Client: What is the target, and where does the nanobody sit?

Consultant: It is a RelE/ParE family plasmid stabilization protein from Gemella, possibly just one domain of it. The site is mostly helical, with a strand and a loop also contributing. The structures and binding effects here are computational predictions, not experimental measurements.

Client: The target sequence is: MEYKYQFTSHAEKDLDNILSYLEHNLVSDTAVRNFLEELRLTMENICLFPCSYKLIQNKYINNIAIRKALIMQYILYYSVDSVNKRIIIIRFSHSEQDADKFFKTMNINQ

The starting nanobody is: EVQLVESGGGLVQAGGSLRLSCVASGIRHSGRKFAWYRQPPGNERDWVATIKKGQPIYADSVKGRFTVSRDNAKNTLYLQMNSLEPEDTATYYCWDIYSFIWGQGTLVTVSS

Backbone model:
Amino acid sequence: MEYKYQFTSHAEKDLDNILSYLEHNLVSDTAVRNFLEELRLTMENICLFPCSYKLIQNKYINNIAIRKALIMQYILYYSVDSVNKRIIIIRFSHSEQDADKFFKTMNINQ
Amino acid sequence: EVQLVESGGGLVQAGGSLRLSCVASGIRHSGRKFAWYRQPPGNERDWVATIKKGQPIYADSVKGRFTVSRDNAKNTLYLQMNSLEPEDTATYYCWDIYSFIWGQGTLVTVSS
């Protein structure tokens, strides 16, 4: 039983923005390198243990089980579709972002 | 089924150039994020460059010498390697970030 990843269009844009930010705001490649390595290891671990990461509880999220994983100063949000054997990568956000504001405007249906 | 196949590796003298290709099937390269990695003999895989929306990002060790590009009509990614040095000797891999699919790699050997 093997899960496949699926990124939402918003998650792809979030990732592009993170990589651009890390490149522009640091003198060396260290931040980009570390982020990509942590992302890789985290995604591999999610594939092995899809339900081990913490479920989020938020008043704007009540119709889907969303889990979070920390990658440097960013949070990866995902859900597990066990019927279709998919890991849906929903969004990335900065860890200091206001969770209520983020989820109130978050388009999780994509 | 997603597959990535690298090619273009070989033996080259220091100061020389090579162009590596990564041909994808089962996905479209347009708009997707891909990375080039390399694994020197006896060492771990190390990041080289990322193709993303906007300007590509390069590891400091290859800036100014390597250039990434894509040909959407051929569904192919390229790594142009110039001014090669012996420390560039490695197996080079392309990686689709969104599907976590790796190619099988192509060996580049740079002789002094």
């Amino acid at each position: 039983m093997e899960y496949k990843y699926q990124f939402t269009s918003h998650a792809e844009k979030d990732l592009d923005n993170i990589l651009s930010y890390l490149e522009h705001n640091l003198v060396s490649d260290t931040a980009v390198r570390n982020f990509l390595e942590e992302l890789r290891l985290t995604m591999e671990n999610i594939c092995l243990f899809p339900c081990s990461y913490k479920l989020i509880q938020n008043k704007y999220i009540n119709n889907i089980a969303i889990r979070k994983a920390l990658i440097m100063q960013y949070i990866l949000y995902y859900s597990v579709d066990s019927v279709n054997k998919r890991i849906i990568i929903i969004r990335f956000s900065h860890s200091e972002q206001d969770a209520d504001k983020f989820f109130k405007t978050m388009n999780i249906n994509q | 089924e997603v597959q990535l196949v690298e090619s273009g590796g070989g033996l080259v003298q220091a100061g020389g150039s090579l162009r590596l290709s990564c041909v994808a099937s089962g996905i479209r390269h347009s708009g997707r994020k891909f990375a080039w990695y390399r694994q020197p003999p006896g060492n771990e895989r190390d990041w080289v460059a990322t193709i993303k929306k906007g300007q590509p990002i390069y590891a400091d060790s290859v800036k100014g010498r390597f250039t990434v590009s894509r040909d959407n009509a051929k569904n192919t990614l390229y790594l142009q390697m110039n001014s090669l040095e012996p420390e560039d000797t490695a197996t080079y891999y392309c990686w689709d970030i969104y599907s976590f699919i790796w190619g099988q790699g192509t060996l580049v050997t740079v002789s002094s």

Numbering is sequential along each chain, not an antibody scheme. What happens on changing the binder's tyrosine 98 to threonine?

Consultant: Predicted affinity rises, so this mutant becomes the parent, the design that further changes build on. In CDR3, Tyr98 lies against target Phe7, Glu12 and Leu15, and threonine keeps all but Leu15. Binder Lys33, already paired with target Asp16, gains a salt bridge to Glu12, perhaps because the smaller side chain leaves it room.

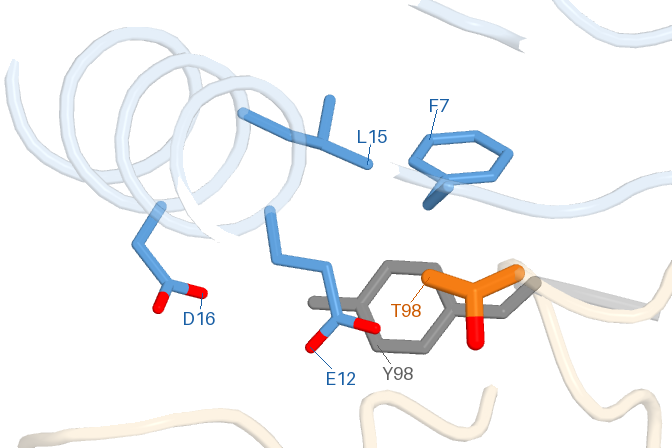
Tyrosine 98 to threonine near target Phe7, Glu12, Leu15 and Asp16, with the old side chain gray, the new one orange and target residues blue. The close-ups each come from a single predicted structure, whose polar contacts are dashed; some don't hold up in repeat predictions, and the text doesn't count them.

Client: What about lysine 33 to glutamate, threonine 50 to leucine and isoleucine 97 to serine?

Consultant: The predicted loss is large, and the complex cannot be modelled reliably. Glutamate in CDR1 would face the acidic target Glu12 and Asp16, so repulsion is plausible. But Thr50 and Ile97 both lightly touch hydrophobic target residues, and their replacement could matter too.

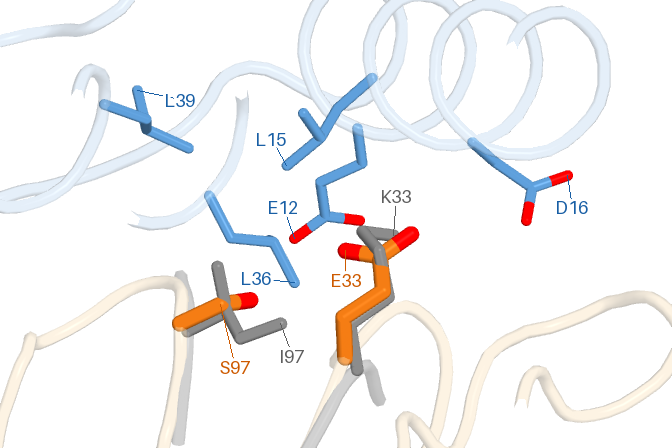
Lysine 33 to glutamate and isoleucine 97 to serine, with target Glu12, Leu15, Asp16, Leu36 and Leu39.

Client: And lysine 53 to leucine, isoleucine 57 to tyrosine and threonine 98 to arginine?

Consultant: Predicted affinity falls sharply. In CDR2, position 53 only grazes target Asp16 either way, while Tyr57 loses isoleucine's contact with target Leu19. Arg98 forms a salt bridge with target Glu12 but leaves Phe7, and binder Lys33 loses part of its hold on Glu12. The two positive side chains may be competing.

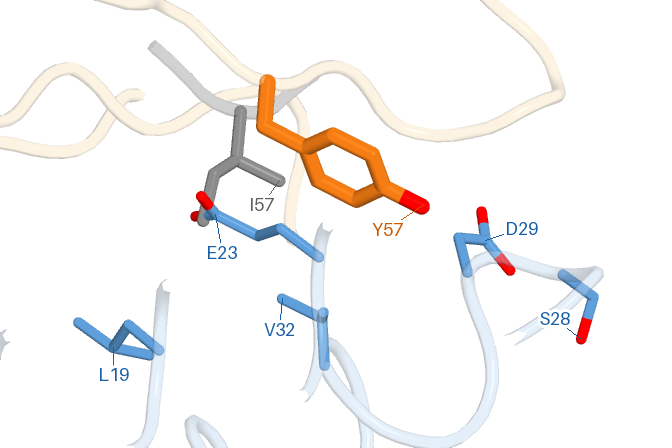
Isoleucine 57 to tyrosine, with target Leu19, Glu23, Val32 and nearby residues.

Client: How do serine 99 to arginine and phenylalanine 100 to histidine fare?

Consultant: They bring a predicted gain, and both enter the parent. Phe100 rests on target Tyr5, Arg40, Met43 and Glu44. Histidine shifts toward Lys4 and Cys47 and hydrogen-bonds to the Tyr5 backbone, which phenylalanine's ring cannot do. Arg99 makes only glancing contacts, while binder Lys52 trades a hydrogen bond with target Ser20 for a salt bridge with Glu23. Neither change is isolated.

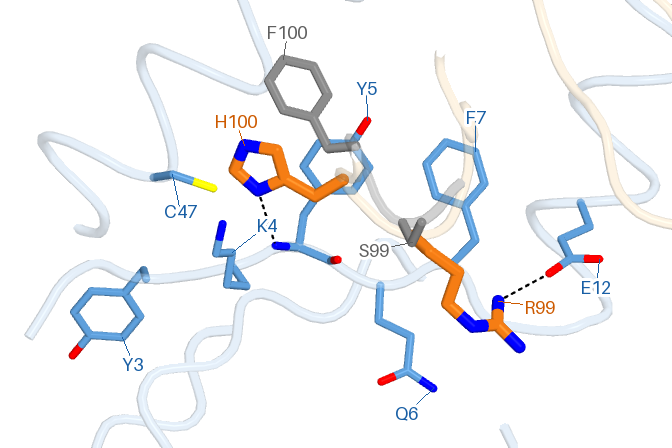
Serine 99 to arginine and phenylalanine 100 to histidine, with target Lys4, Tyr5, Gln6, Glu12 and Cys47 among those drawn.

Client: Next are lysine 33 to tyrosine, isoleucine 57 to tyrosine and tryptophan 95 to glutamine.

Consultant: The predicted effect is strongly negative. Tyr33 hydrogen-bonds to target Asp16 but cannot replace lysine's salt bridges. Tyr57 hydrogen-bonds to target Glu23 and leaves Leu19. In CDR3, Gln95 keeps the bond to target Tyr5 but loses tryptophan's packing against Arg40 and Met43. The new polar contacts seem poor compensation.

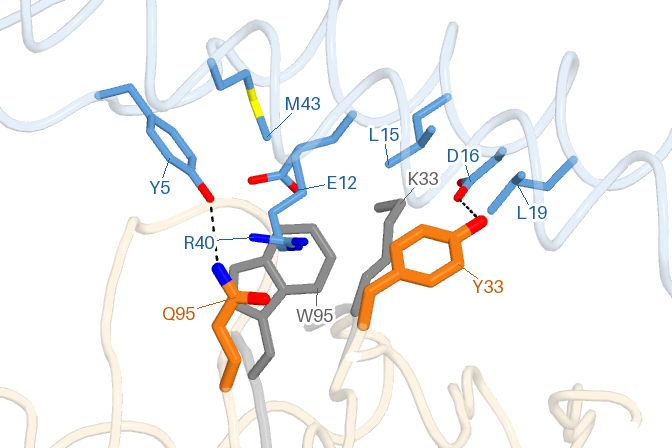
Lysine 33 to tyrosine and tryptophan 95 to glutamine, with target Tyr5, Glu12, Asp16, Arg40 and Met43 among those drawn.

Client: What does isoleucine 97 to serine do alone?

Consultant: Predicted affinity is far lower, with no trustworthy model of the complex. Ile97 bonds to target Tyr5 through its backbone, which serine could also do, so that contact doesn't explain it. Its hydrophobic side chain may support the loop or cover the target's nearby leucines. This also means the earlier loss with Glu33 cannot be pinned on charge alone.

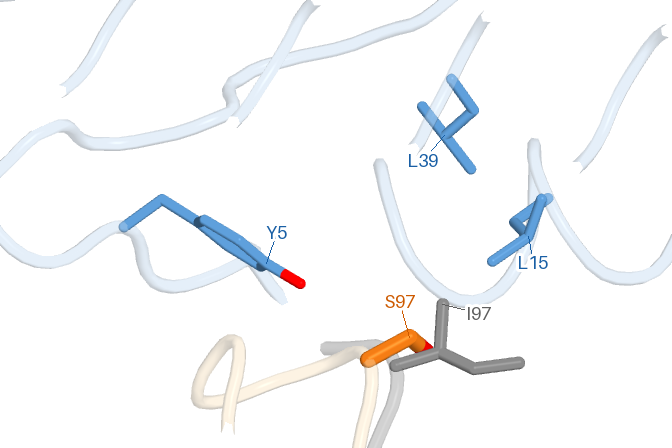
Isoleucine 97 to serine, laid onto the parent's pose, with target Tyr5, Leu15 and Leu39.

Client: And glutamine 55 to lysine with isoleucine 57 to tyrosine?

Consultant: Predicted affinity is about unchanged, and the parent stays. Position 55 has no lasting target contact either way. Tyr57 again gives up target Leu19, but binder Lys52 picks up target Asp16 and Ser20, which may offset that.

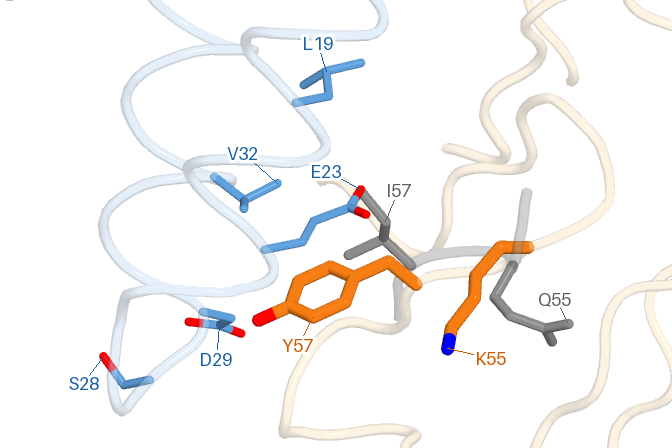
Glutamine 55 to lysine and isoleucine 57 to tyrosine, with target Leu19, Glu23, Val32 and nearby residues.

Client: What of lysine 52 to tyrosine, lysine 53 to arginine and arginine 99 to methionine?

Consultant: This mutant is expected to help, and it becomes the parent. Tyr52 gives up lysine's salt bridge with target Glu23, but spreads across Asp16, Leu19 and Ser20 and hydrogen-bonds to the Ser20 backbone. Arg53 forms a salt bridge with target Asp16, which lysine only brushed. Met99 just skims target Tyr5. The contacts point to CDR2, though the credit cannot be divided.

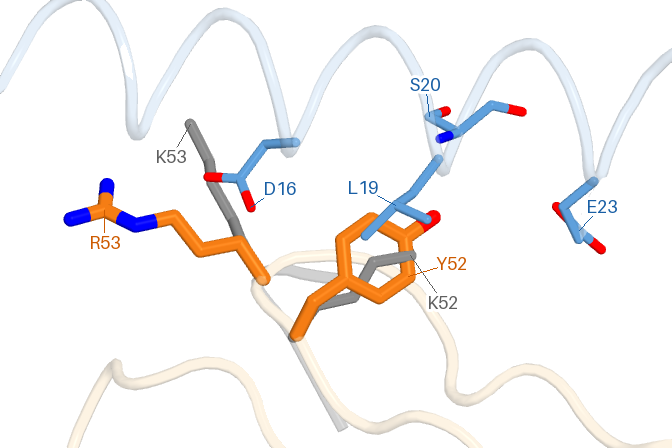
Lysine 52 to tyrosine and lysine 53 to arginine, with target Asp16, Leu19, Ser20 and Glu23.

Client: How about lysine 33 to phenylalanine, isoleucine 57 to tyrosine and methionine 99 to arginine?

Consultant: There is a large predicted loss. Phe33 covers target Glu12, Leu15, Asp16 and Leu19, but has no charge to pair with the acids. Tyr57 leaves target Val32 and bonds to Asp16, while binder Tyr52 loses target Leu19 and its bond to Ser20, suggesting crowded rings. Position 99 remains peripheral.

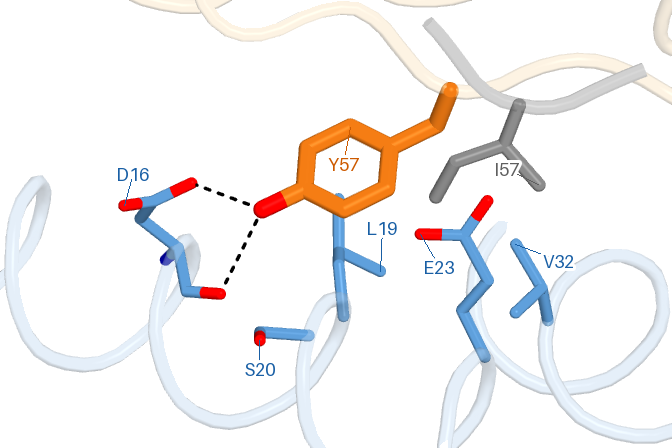
Isoleucine 57 to tyrosine, with target Asp16, Leu19, Ser20, Glu23 and Val32.

Client: And tyrosine 52 to valine with methionine 99 to arginine?

Consultant: Predicted affinity drops steeply. Valine touches the same target residues but loses the hydrogen bond to Ser20. The salt bridges from binder Lys33 to target Glu12 and from binder Arg53 to target Asp16 also vanish. Arg99 adds only a faint touch on target Gln6.

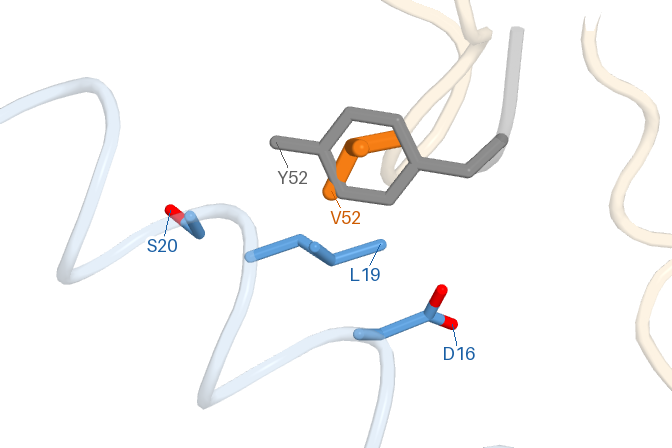
Tyrosine 52 to valine, with target Asp16, Leu19 and Ser20.

Client: What follows from isoleucine 97 to leucine and threonine 98 to valine?

Consultant: They are expected to hurt. Leu97, like isoleucine, sits loosely against the target's hydrophobic residues. Val98 keeps target Phe7 but loses Glu12, possibly because it lacks threonine's hydroxyl. Either change could be responsible.

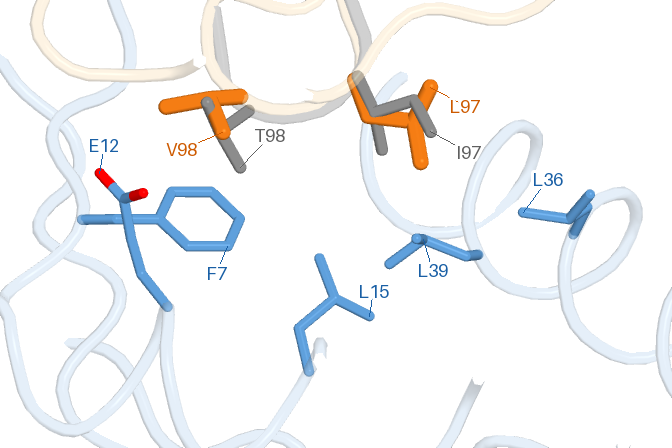
Isoleucine 97 to leucine and threonine 98 to valine, with target Phe7, Glu12, Leu15, Leu36 and Leu39.

Client: And tyrosine 58 to asparagine?

Consultant: Predicted affinity is lower. This CDR2 position hardly reaches target Asp29 with either side chain, so direct contacts don't explain it. Neighbouring Ile57 slips off target Leu19, hinting at an effect on loop shape.

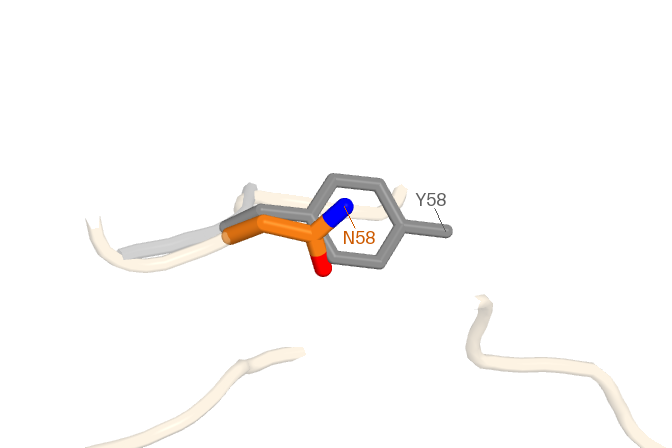
Tyrosine 58 to asparagine, with no target residue close enough to be drawn.

Client: Take tyrosine 52 to valine, isoleucine 57 to tyrosine and methionine 99 to arginine together.

Consultant: The predicted effect is heavily negative. Val52 retains only target Asp16. Tyr57 moves onto target Ser20 and off Val32, and Arg99 still only skims target Tyr5. A ring at 57 apparently cannot stand in for the one at 52.

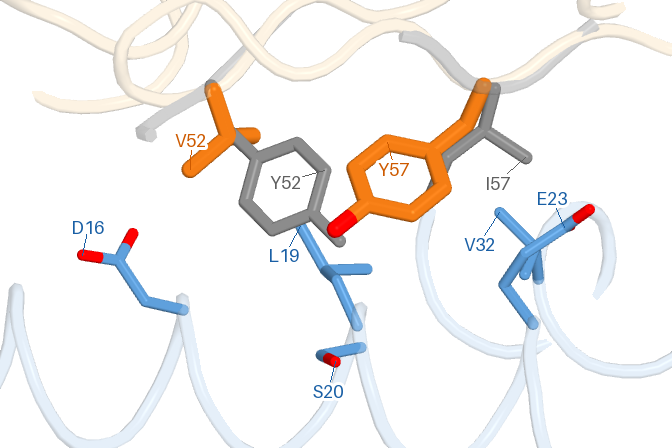
Tyrosine 52 to valine and isoleucine 57 to tyrosine, with target Asp16, Leu19, Ser20, Glu23 and Val32.

Client: What about tyrosine 52 to valine by itself?

Consultant: Predicted affinity falls a long way, so this change suffices without Arg99. The bond to target Ser20 goes again, as do the salt bridges from binder Lys33 to target Glu12 and binder Arg53 to target Asp16. Tyr52 may help position its neighbours.

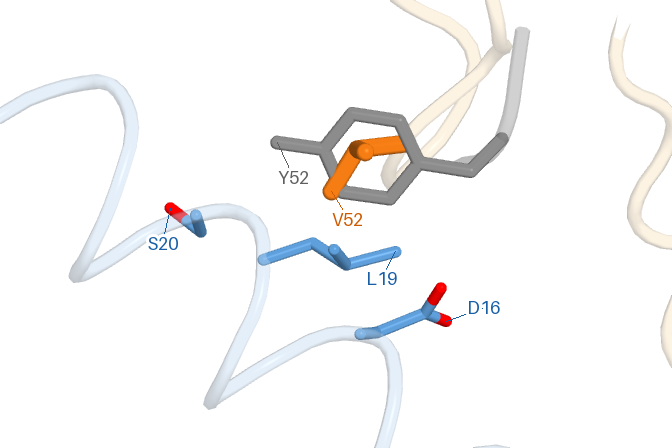
Tyrosine 52 to valine alone, with target Asp16, Leu19 and Ser20.

Client: And tyrosine 52 to tryptophan?

Consultant: The predicted effect is roughly neutral, and the parent keeps tyrosine. Tryptophan covers target Asp16, Leu19 and Ser20 without the hydrogen bond, and the nearby salt bridges survive. Set beside valine, this suggests that a broad ring matters more than the hydroxyl.

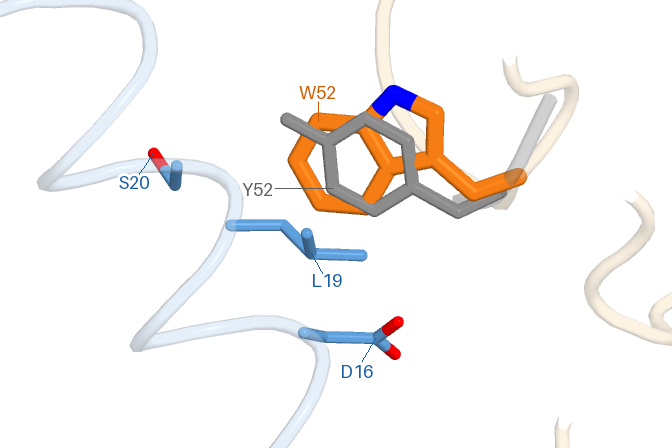
Tyrosine 52 to tryptophan, with target Asp16, Leu19 and Ser20.

Client: How do glutamine 55 to lysine and isoleucine 57 to tyrosine fare on this parent?

Consultant: Here the predicted loss is large. Lys55 still finds no steady partner, and Tyr57 keeps only target Glu23, abandoning Leu19 and Val32. The same pair was neutral before positions 52, 53 and 99 changed, so perhaps Tyr52 leaves less room for a second ring.

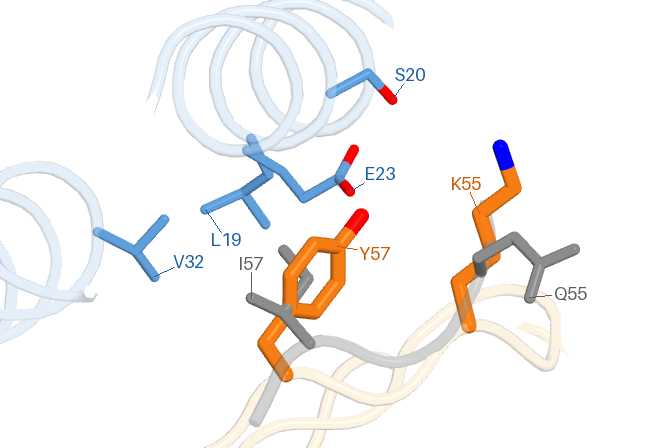
Glutamine 55 to lysine and isoleucine 57 to tyrosine, with target Leu19, Ser20, Glu23 and Val32.

Client: And lysine 33 to phenylalanine with isoleucine 57 to tyrosine?

Consultant: Predicted affinity falls. Phe33 forfeits the salt bridges to target Glu12 and Asp16, Tyr57 turns toward Asp16, and binder Tyr52 loses target Ser20. The loss is milder than when Arg99 accompanies these changes, which favors methionine in this setting, though its contacts don't show why.

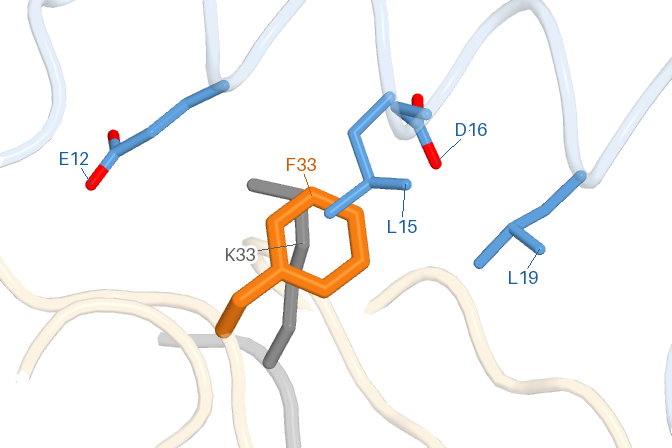
Lysine 33 to phenylalanine, with target Glu12, Leu15, Asp16 and Leu19.

Client: Which design comes out best overall?

Consultant: The current parent, with predicted affinity far higher than the start and a confidently modelled interface. It differs from the start at Tyr52, Arg53, Thr98, Met99 and His100, and its sequence is: EVQLVESGGGLVQAGGSLRLSCVASGIRHSGRKFAWYRQPPGNERDWVATIYRGQPIYADSVKGRFTVSRDNAKNTLYLQMNSLEPEDTATYYCWDITMHIWGQGTLVTVSS

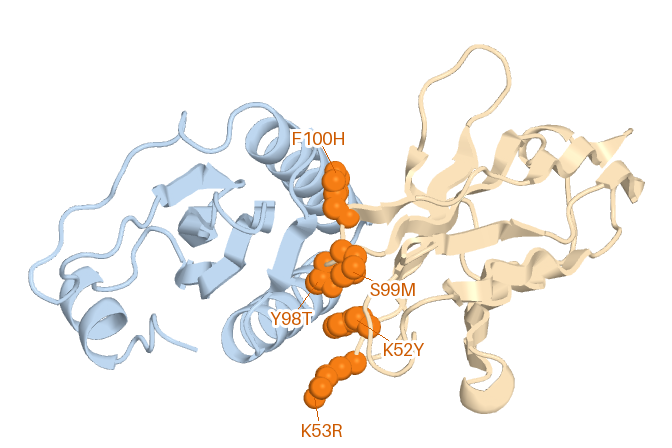
The whole final complex, with the target pale blue, the binder pale orange and side chains that differ from the start as orange spheres.

Client: So what does this target want from a binder?

Consultant: The predictions favor positive side chains facing its acidic helix: Lys33 for target Glu12 and Asp16, and Arg53 for Asp16. They favor a broad aromatic at 52 over target Leu19 and Ser20, with compact Ile57 beside it reaching Val32.

In CDR3 they favor Ile97 and a small, polar Thr98 against target Phe7 and Glu12. Trp95 lies on target Arg40, and His100 ends up against target Tyr5, Arg40 and Met43, though neither is tested alone. The binder's framework Asp46, Trp47 and Asp60, never varied, meet the target's stretch from Asp29 to Leu36.

The predictions argue against valine at 52, serine at 97 and asparagine at 58. Less certainly, since these changes always come with others, they discourage removing the positive charge at 33 or placing a second ring at 57 beside Tyr52.